Student: What chemical problem does this site on a bacterial HNH endonuclease pose for a nanobody?

Tutor: Its helices, strands and loops mix hydrophobic side chains with polar and charged ones, so a binder must cover greasy surface without stranding groups that need hydrogen bonds. Every structure and binding change here is computed by a model, not measured.

Student: The target is MKLTSELVPKTAWYSNVRSNVTRAEWDVIRHQVYANAGNICEICGGKGKRHAVECHEVWEYDDNTNIQKLVRMIALCPACHSVKHLGRARAVGIYNEALAQLQKVNGITAAEANAYSSTVFAQWRERSKYKWKLDIKNLNKYINKIKKTGKNYAW

The starting nanobody, our first reference, is QVQLQESGGGLVQAGGSLRLSCTYSGQDAGIRPMGWFRQAPGKERETVATISLLGLVTQYADAVKGRFTISRDNAKDTVYLEMNSLKPEDTAVYYCASARKRGTSLEILNWGQGTQVTVSS

This is the structural model for those sequences.
Amino acid sequence: MKLTSELVPKTAWYSNVRSNVTRAEWDVIRHQVYANAGNICEICGGKGKRHAVECHEVWEYDDNTNIQKLVRMIALCPACHSVKHLGRARAVGIYNEALAQLQKVNGITAAEANAYSSTVFAQWRERSKYKWKLDIKNLNKYINKIKKTGKNYAW
Amino acid sequence: QVQLQESGGGLVQAGGSLRLSCTYSGQDAGIRPMGWFRQAPGKERETVATISLLGLVTQYADAVKGRFTISRDNAKDTVYLEMNSLKPEDTAVYYCASARKRGTSLEILNWGQGTQVTVSS
């Protein structure tokens, strides 16, 4: 399937890049990601209305070693990004729209999309029983030579 | 399960220099903002310097500005404190810490064991 969902385990909710960088640092990362993608969704080729794309962290989970590896950052339209965050989509009332996007991009039925969503949450529940060791070596790909502006940034 | 190990402390004459290192390991240690703190005898632990995950943002205590430099090498899981123009009042145990961003401030999550820095006149 072109569009998948990898929910972050409870035990790793604050172990993501977005939560641990400053706004200025996140902007450095996401602007590189958007430019590399040509401001279109890297999965469906679409764009959002208010903004074309959002920056998503692609994590790979090894269930045998409990290593959580940052693979890369990708640009996603808001609709595809909502599929990456099904729990949040449910909480803010856009879960059905996220399932519709999952169906459209993957060419699957509503029944298949619902079954897949069930497996995504089951996997999330299982992974949430464990602590995860981070491998963020790939973050270095997004760190160009840092050029300070001469200003002190707030955290 | 996060572990922080400081090294590089010692005895140095006033005006001298030292470089402290802190290696970190464990669950989510590598994805954190970091800092150096110090505690002189009979005093409370105070912030010396902090550094963001990508190194773009640093902050320093007024007492060390222009003399100390914090840096990090994420490939080596290491944070450094370069200390120049040392003064006797810099004498303290220096601690490495990992943190989490809380709005515009940092919440300290883990402390190292500390390394003694003694500056003689």
């Amino acid at each position: 399937m072109k569009l998948t969902s990898e929910l972050v385990p409870k035990t790793a909710w604050y172990s993501n890049v977005r939560s641990n960088v400053t706004r200025a640092e996140w902007d450095v990362i996401r602007h590189q990601v958007y430019a590399n993608a040509g401001n279109i969704c890297e999965i469906c080729g679409g764009k959002g209305k208010r903004h074309a794309v959002e920056c998503h962290e692609v994590w790979e989970y090894d269930d045998n070693t409990n290593i959580q590896k940052l693979v890369r950052m990708i640009a996603l339209c808001p609709a595809c990004h909502s599929v990456k965050h099904l729990g949040r989509a449910r909480a803010v009332g856009i879960y059905n729209e996220a399932l519709a996007q999952l169906q459209k991009v993957n060419g699957i039925t509503a029944a298949e999309a619902n079954a897949y969503s069930s497996t995504v949450f089951a996997q999330w529940r299982e992974r949430s029983k464990y602590k995860w060791k981070l491998d963020i070596k790939n973050l270095n790909k997004y760190i160009n030579k840092i050029k300070k502006t001469g200003k002190n940034y707030a955290w | 399960q996060v572990q922080l190990q400081e090294s590089g402390g010692g005895l140095v004459q006033a005006g001298g220099s030292l470089r402290l290192s802190c290696t970190y390991s464990g669950q989510d240690a590598g994805i954190r903002p970091m800092g150096w703190f110090r505690q002189a005898p009979g005093k409370e632990r105070e912030t010396v310097a902090t550094i963001s995950l990508l190194g773009l943002v640093t902050q320093y205590a007024d007492a060390v500005k222009g003399r100390f430099t914090i840096s990090r090498d994420n490939a080596k899981d290491t944070v450094y404190l370069e200390m120049n123009s040392l003064k006797p009042e810099d004498t303290a145990v220096y601690y490495c810490a990992s943190a989490r961003k809380r709005g515009t401030s940092l919440e300290i999550l883990n402390w190292g064991q500390g390394t003694q820095v003694t500056v003689s006149s």

Numbering runs sequentially along each chain, without an antibody scheme. Edited residues are the binder's, and their contact partners are the target's.

Take Q27M with L54R. In CDR1, Gln27 rests on Lys131 and pairs backbones with Leu134. In CDR2, Leu54 packs against Glu25, Ile29, Leu139 and Ile143. Would this variant bind less well?

Tutor: Yes, far less well in the prediction, with no reliable pose. Arginine probably pays heavily for burying its charge in that hydrophobic patch, though Met27 could contribute.

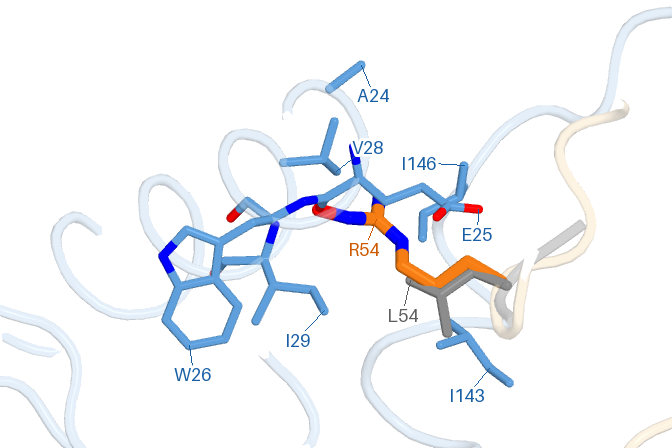
L54R near target Glu25, Ile29 and Ile143, with the old side chain gray, the new one orange and target residues blue. Only one of the repeated predictions is pictured each time, with dashes for its possible hydrogen bonds; some don't hold up in repeat predictions, and the text doesn't count them.

Student: Is R32Q with L56Y favourable? Arg32 hydrogen-bonds to Asn20 and the Tyr14 backbone; Leu56 lies against Ala24, Glu25 and Ile146.

Tutor: No, it is predicted to be strongly unfavourable. Gln32 only grazes Asn20. Tyr56 packs on Ile146 and Lys147, but binder residues 54 and 55 lose their backbone bonds to Glu25. Losing polar anchors in both loops may explain it.

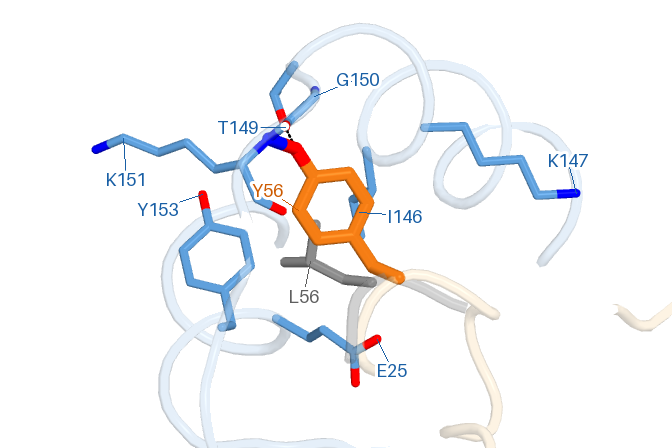
L56Y near target Glu25, Ile146 and Lys147.

Student: Your verdict on P33G with S52T? Both original residues touch Trp155, and Ser52 hydrogen-bonds to Glu25.

Tutor: Looser, the model says. Gly33 has no lasting contact. Thr52 keeps serine's partners, yet those same backbone bonds to Glu25 disappear. Glycine's flexibility or threonine's branching may unsettle the loops.

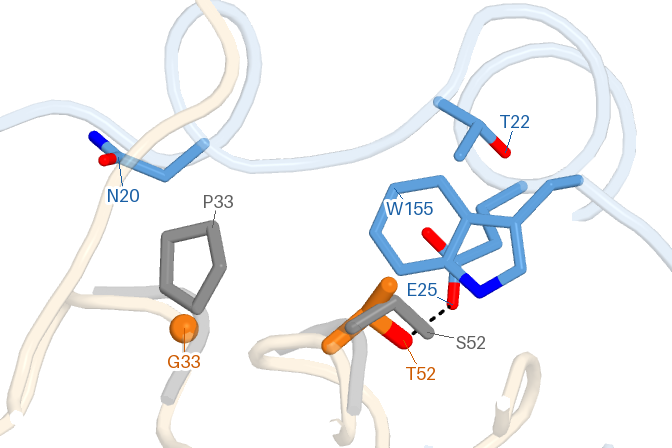
S52T and P33G near target Glu25 and Trp155.

Student: Would V57L with Q59W weaken binding? Val57 contacts Thr22, Tyr153 and Trp155, and Gln59 hydrogen-bonds to Trp155.

Tutor: Yes, weaker binding is expected. Leu57 keeps valine's partners, while the binder's Trp59 makes no stable contact, so the lost glutamine bond is a plausible cause.

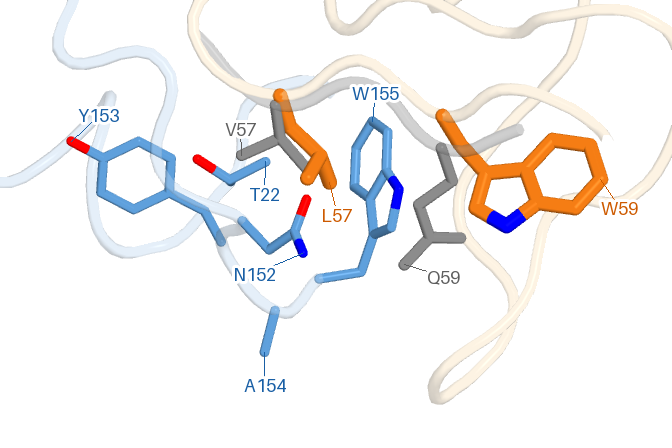
V57L and Q59W near target Thr22, Tyr153 and Trp155.

Student: Is L54R with A99N favourable? Leu54 occupies the hydrophobic patch, and Ala99 in CDR3 just brushes Asn20.

Tutor: No, the prediction is very unfavourable, without a trustworthy pose. Arg54 has now fared badly with different companions, which strengthens the case against charge there.

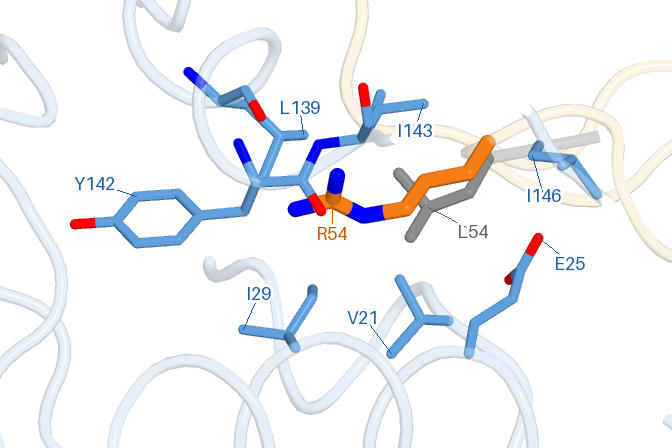
L54R overlaid on the reference pose, near target Ile29, Leu139 and Ile143.

Student: G30N with L53V: tighter, looser or the same? Gly30 scarcely reaches Ile136; Leu53 packs on Asn20, Val21 and Leu139.

Tutor: Tighter, as modelled, so this becomes the reference. Asn30 packs against Ile136, and Val53 keeps Asn20 and Val21. Added packing in CDR1 may outweigh the loss of the binder's Asp28 bond to Ser15, though neither edit is tested alone.

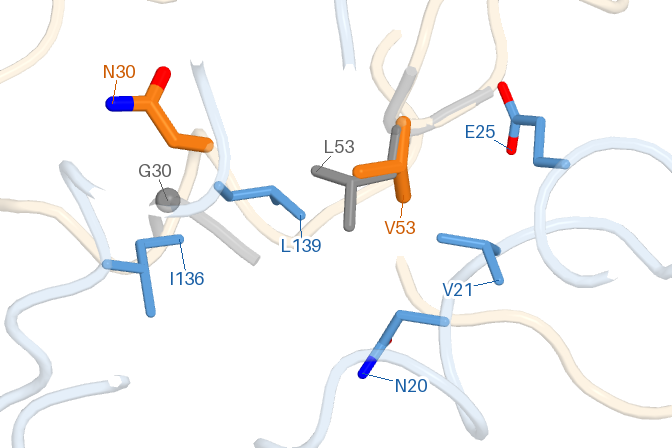
L53V and G30N near target Asn20, Val21 and Ile136.

Student: Would K101H with T104R bind less well? In CDR3, Lys101 skims Ser19 through Thr22, and both residues graze Trp155.

Tutor: No, about as well by prediction, so the reference stands. His101 bonds to the Asn20 backbone and packs on Trp155, while Arg104 remains peripheral. The contacts don't explain why this brings no gain.

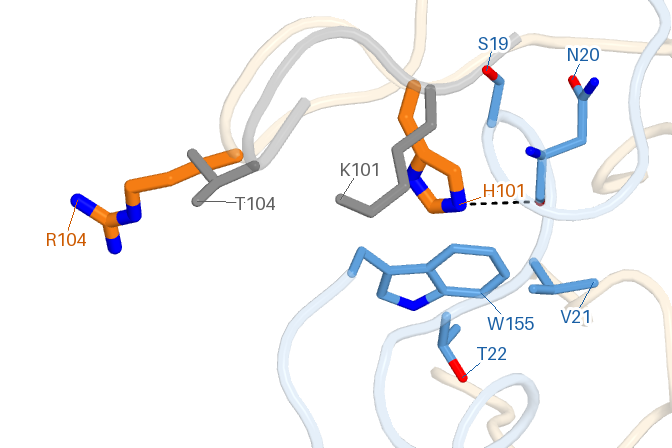
K101H and T104R near target Asn20 and Trp155.

Student: Is P33D with S52D favourable? Pro33 and Ser52 still lean on Trp155, with serine bonded to Glu25.

Tutor: No, it is computed to be highly unfavourable, and no dependable pose emerges. Aspartate cannot normally donate serine's hydrogen bond, and new negative charges near the target's Glu25 probably repel it.

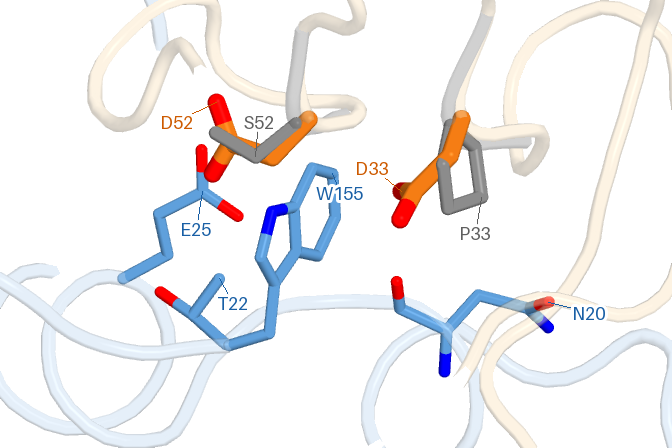
S52D and P33D overlaid on the reference pose, near target Glu25 and Trp155.

Student: What is the verdict on L56G with L106I? Leu56 touches Ala24, Glu25, Ile146 and Tyr153; Leu106 touches Trp155.

Tutor: Predicted looser. Ile106 keeps its contact, and Gly56 makes backbone bonds to Glu25 and Tyr153. Those apparently cannot replace leucine's packing, and the binder's Arg32 also loses its bond to Tyr14.

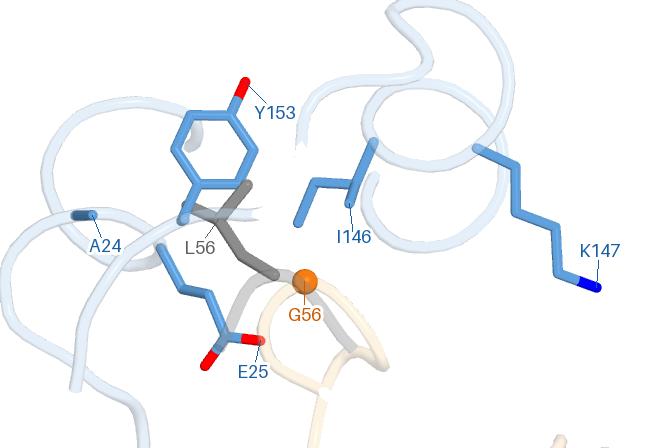
L56G near target Glu25, Ile146 and Tyr153.

Student: Would D28Y with V53A bind less well? Asp28 lies on Leu134, and Val53 on Asn20 and Val21.

Tutor: Yes, much less well, according to the model. Tyr28 adds packing on Ser15 and a bond to the Trp132 backbone, but Ala53 hardly reaches its neighbours. Alanine may leave a gap that tyrosine's contacts cannot offset.

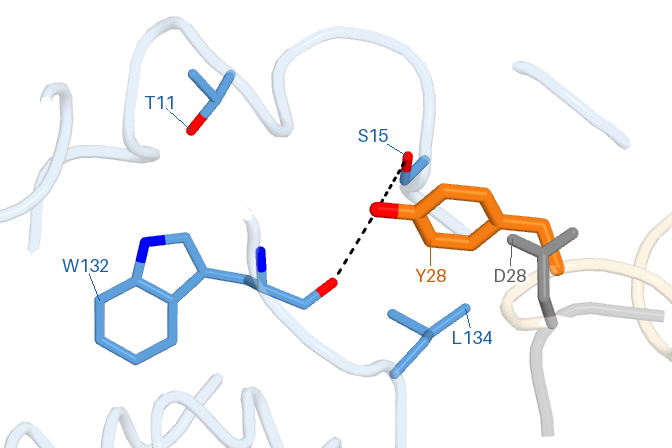
D28Y near target Ser15, Trp132 and Leu134.

Student: Is S52Y with I108P favourable? Ser52 has its Glu25 bond and Trp155 contact; Ile108 in CDR3 has no regular partner.

Tutor: Yes, the prediction is favourable, and this is the new reference. Tyr52 packs on Val21 and Thr22, while Pro108 stays off the target. In the binder's CDR1, Asp28 regains its Ser15 bond and Asn30 bonds to the Leu134 backbone, although Arg32 loses its bonds. The ring may cover this surface better than serine, but proline could help by shaping CDR3.

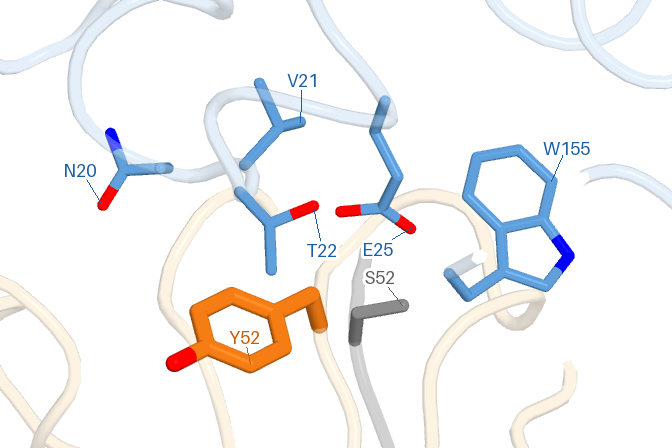
S52Y near target Val21, Thr22 and Glu25.

Student: Your verdict on Q27R with P33I? Gln27 now only brushes Thr11 and Trp132 through Leu134, and Pro33 packs on Asn20.

Tutor: Far looser in the model, with no credible pose. Arginine might be repelled by the target's Lys131 and Lys133, or CDR1 may need proline's rigidity.

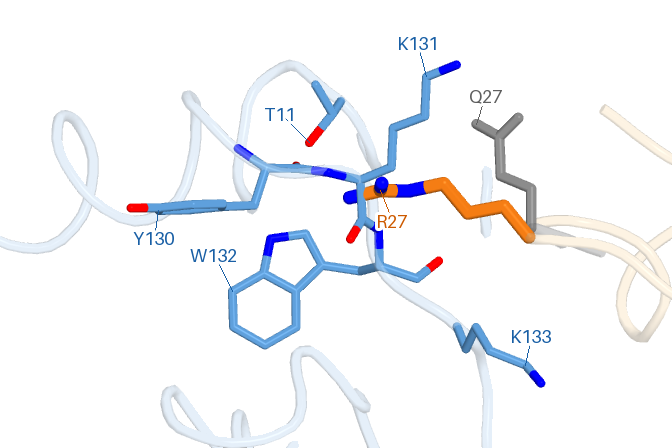
Q27R overlaid on the reference pose, near target Lys131, Trp132 and Lys133.

Student: Would L54F with V57A bind less well? Leu54 contacts Val21, Glu25, Ile29, Leu139 and Ile143. Val57 touches Thr22 and Trp155, and its backbone bonds to Glu25.

Tutor: No, it is predicted to bind better and becomes the reference. Phe54 keeps leucine's partners and adds Tyr142 and Ile146, while Ala57 barely meets Thr22 and Glu25. The larger ring probably fills the patch more completely, though alanine may help make room.

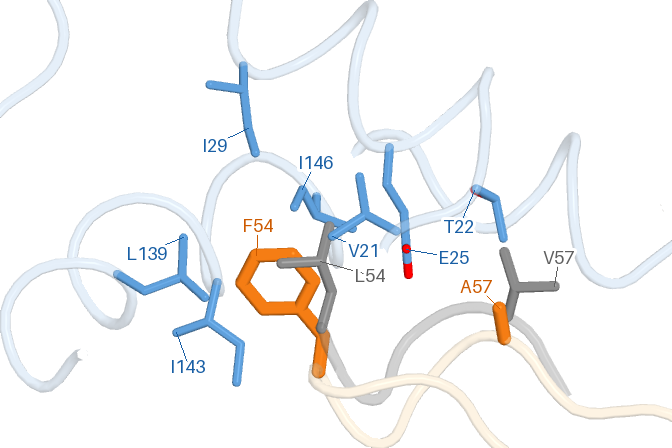
L54F and V57A near target Ile29, Leu139, Ile143 and Ile146.

Student: Is D28T with I31P favourable? Asp28 bonds to Ser15 and touches Leu134; Ile31 nestles among Val17, Asn20, Leu134 and Ile136.

Tutor: No, it is expected to be very unfavourable, and the pose is uncertain. Proline could distort CDR1 while removing isoleucine's hydrophobic bulk, and threonine may be too short to reach Ser15.

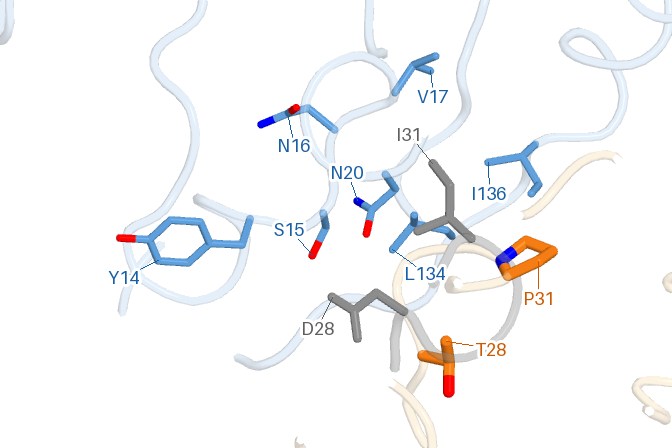
I31P and D28T overlaid on the reference pose, near target Ser15, Val17 and Leu134.

Student: R32I with F54L: tighter, looser or unchanged? Arg32 only grazes Asn20, while Phe54 spans the hydrophobic patch.

Tutor: Much looser by prediction, with no convincing pose. Leucine presumably gives up the ring's extra reach, but earlier references tolerate it, so Ile32 or the combination may matter too.

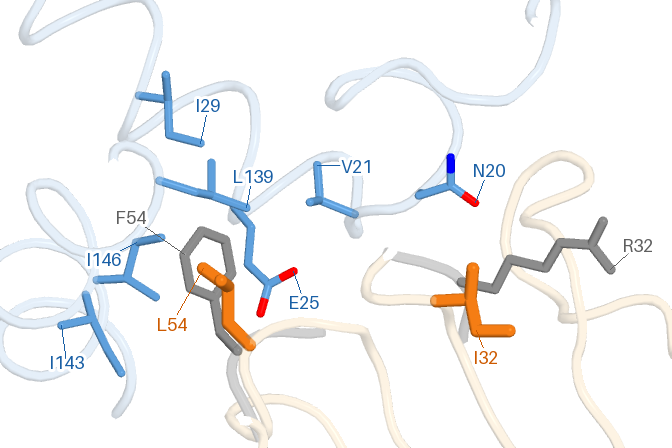
F54L and R32I overlaid on the reference pose, near target Asn20, Leu139 and Ile143.

Student: Would R32E with Y52S bind less well? Arg32 has that light touch on Asn20, and Tyr52 covers Asn20, Val21 and Thr22.

Tutor: Yes, the modelled loss is large. The pose shifts, Glu32 has no stable contact, and Ser52 returns to Glu25 and Trp155. The binder's Asn30 also loses its bond to Leu134. Lost ring packing may contribute, but every variant replacing Arg32 fares badly, suggesting a role its contacts don't reveal.

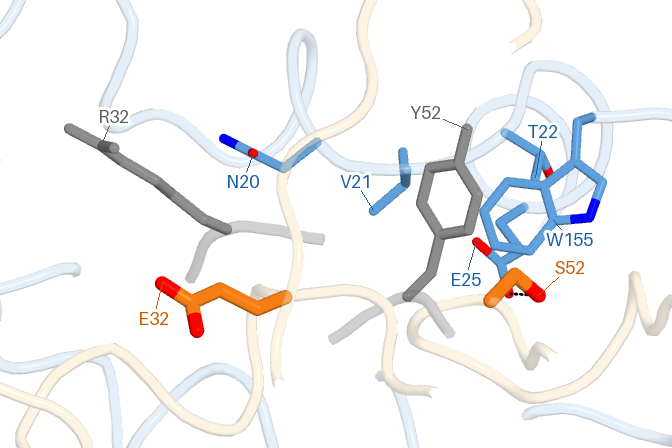
Y52S and R32E near target Asn20, Val21 and Glu25.

Student: Which design is best overall?

Tutor: The one carrying G30N, S52Y, L53V, L54F, V57A and I108P. It is predicted to bind far better than the start, with a confidently modelled interface. Its sequence is QVQLQESGGGLVQAGGSLRLSCTYSGQDANIRPMGWFRQAPGKERETVATIYVFGLATQYADAVKGRFTISRDNAKDTVYLEMNSLKPEDTAVYYCASARKRGTSLEPLNWGQGTQVTVSS

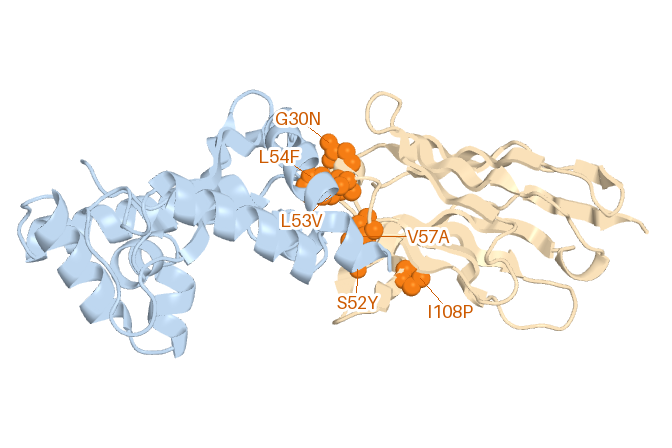
The final complex, with the target pale blue, the binder pale orange and side chains that differ from the start as orange spheres.

Student: So what does this target want from a binder?

Tutor: The predictions favor an interface carried by CDR1 and CDR2. In the binder's CDR2, that means phenylalanine at 54 against the target's Ile29, Leu139, Tyr142, Ile143 and Ile146, tyrosine at 52 over Val21 and Thr22, and aliphatic side chains at 53 and 56. In CDR1, they favor hydrophobic Ile31 flanked by Asp28 and Asn30, which hydrogen-bond to the target's Ser15 and Leu134 backbone, with Arg32 and Pro33 retained. CDR3 adds little directly beyond Lys101 bonding to the target's Val21 backbone.

They disfavor charge at binder position 54, acids near the target's Glu25, proline at 31, and trimming 53 to alanine or 56 to glycine. Since the edits come in pairs, each preference remains an inference.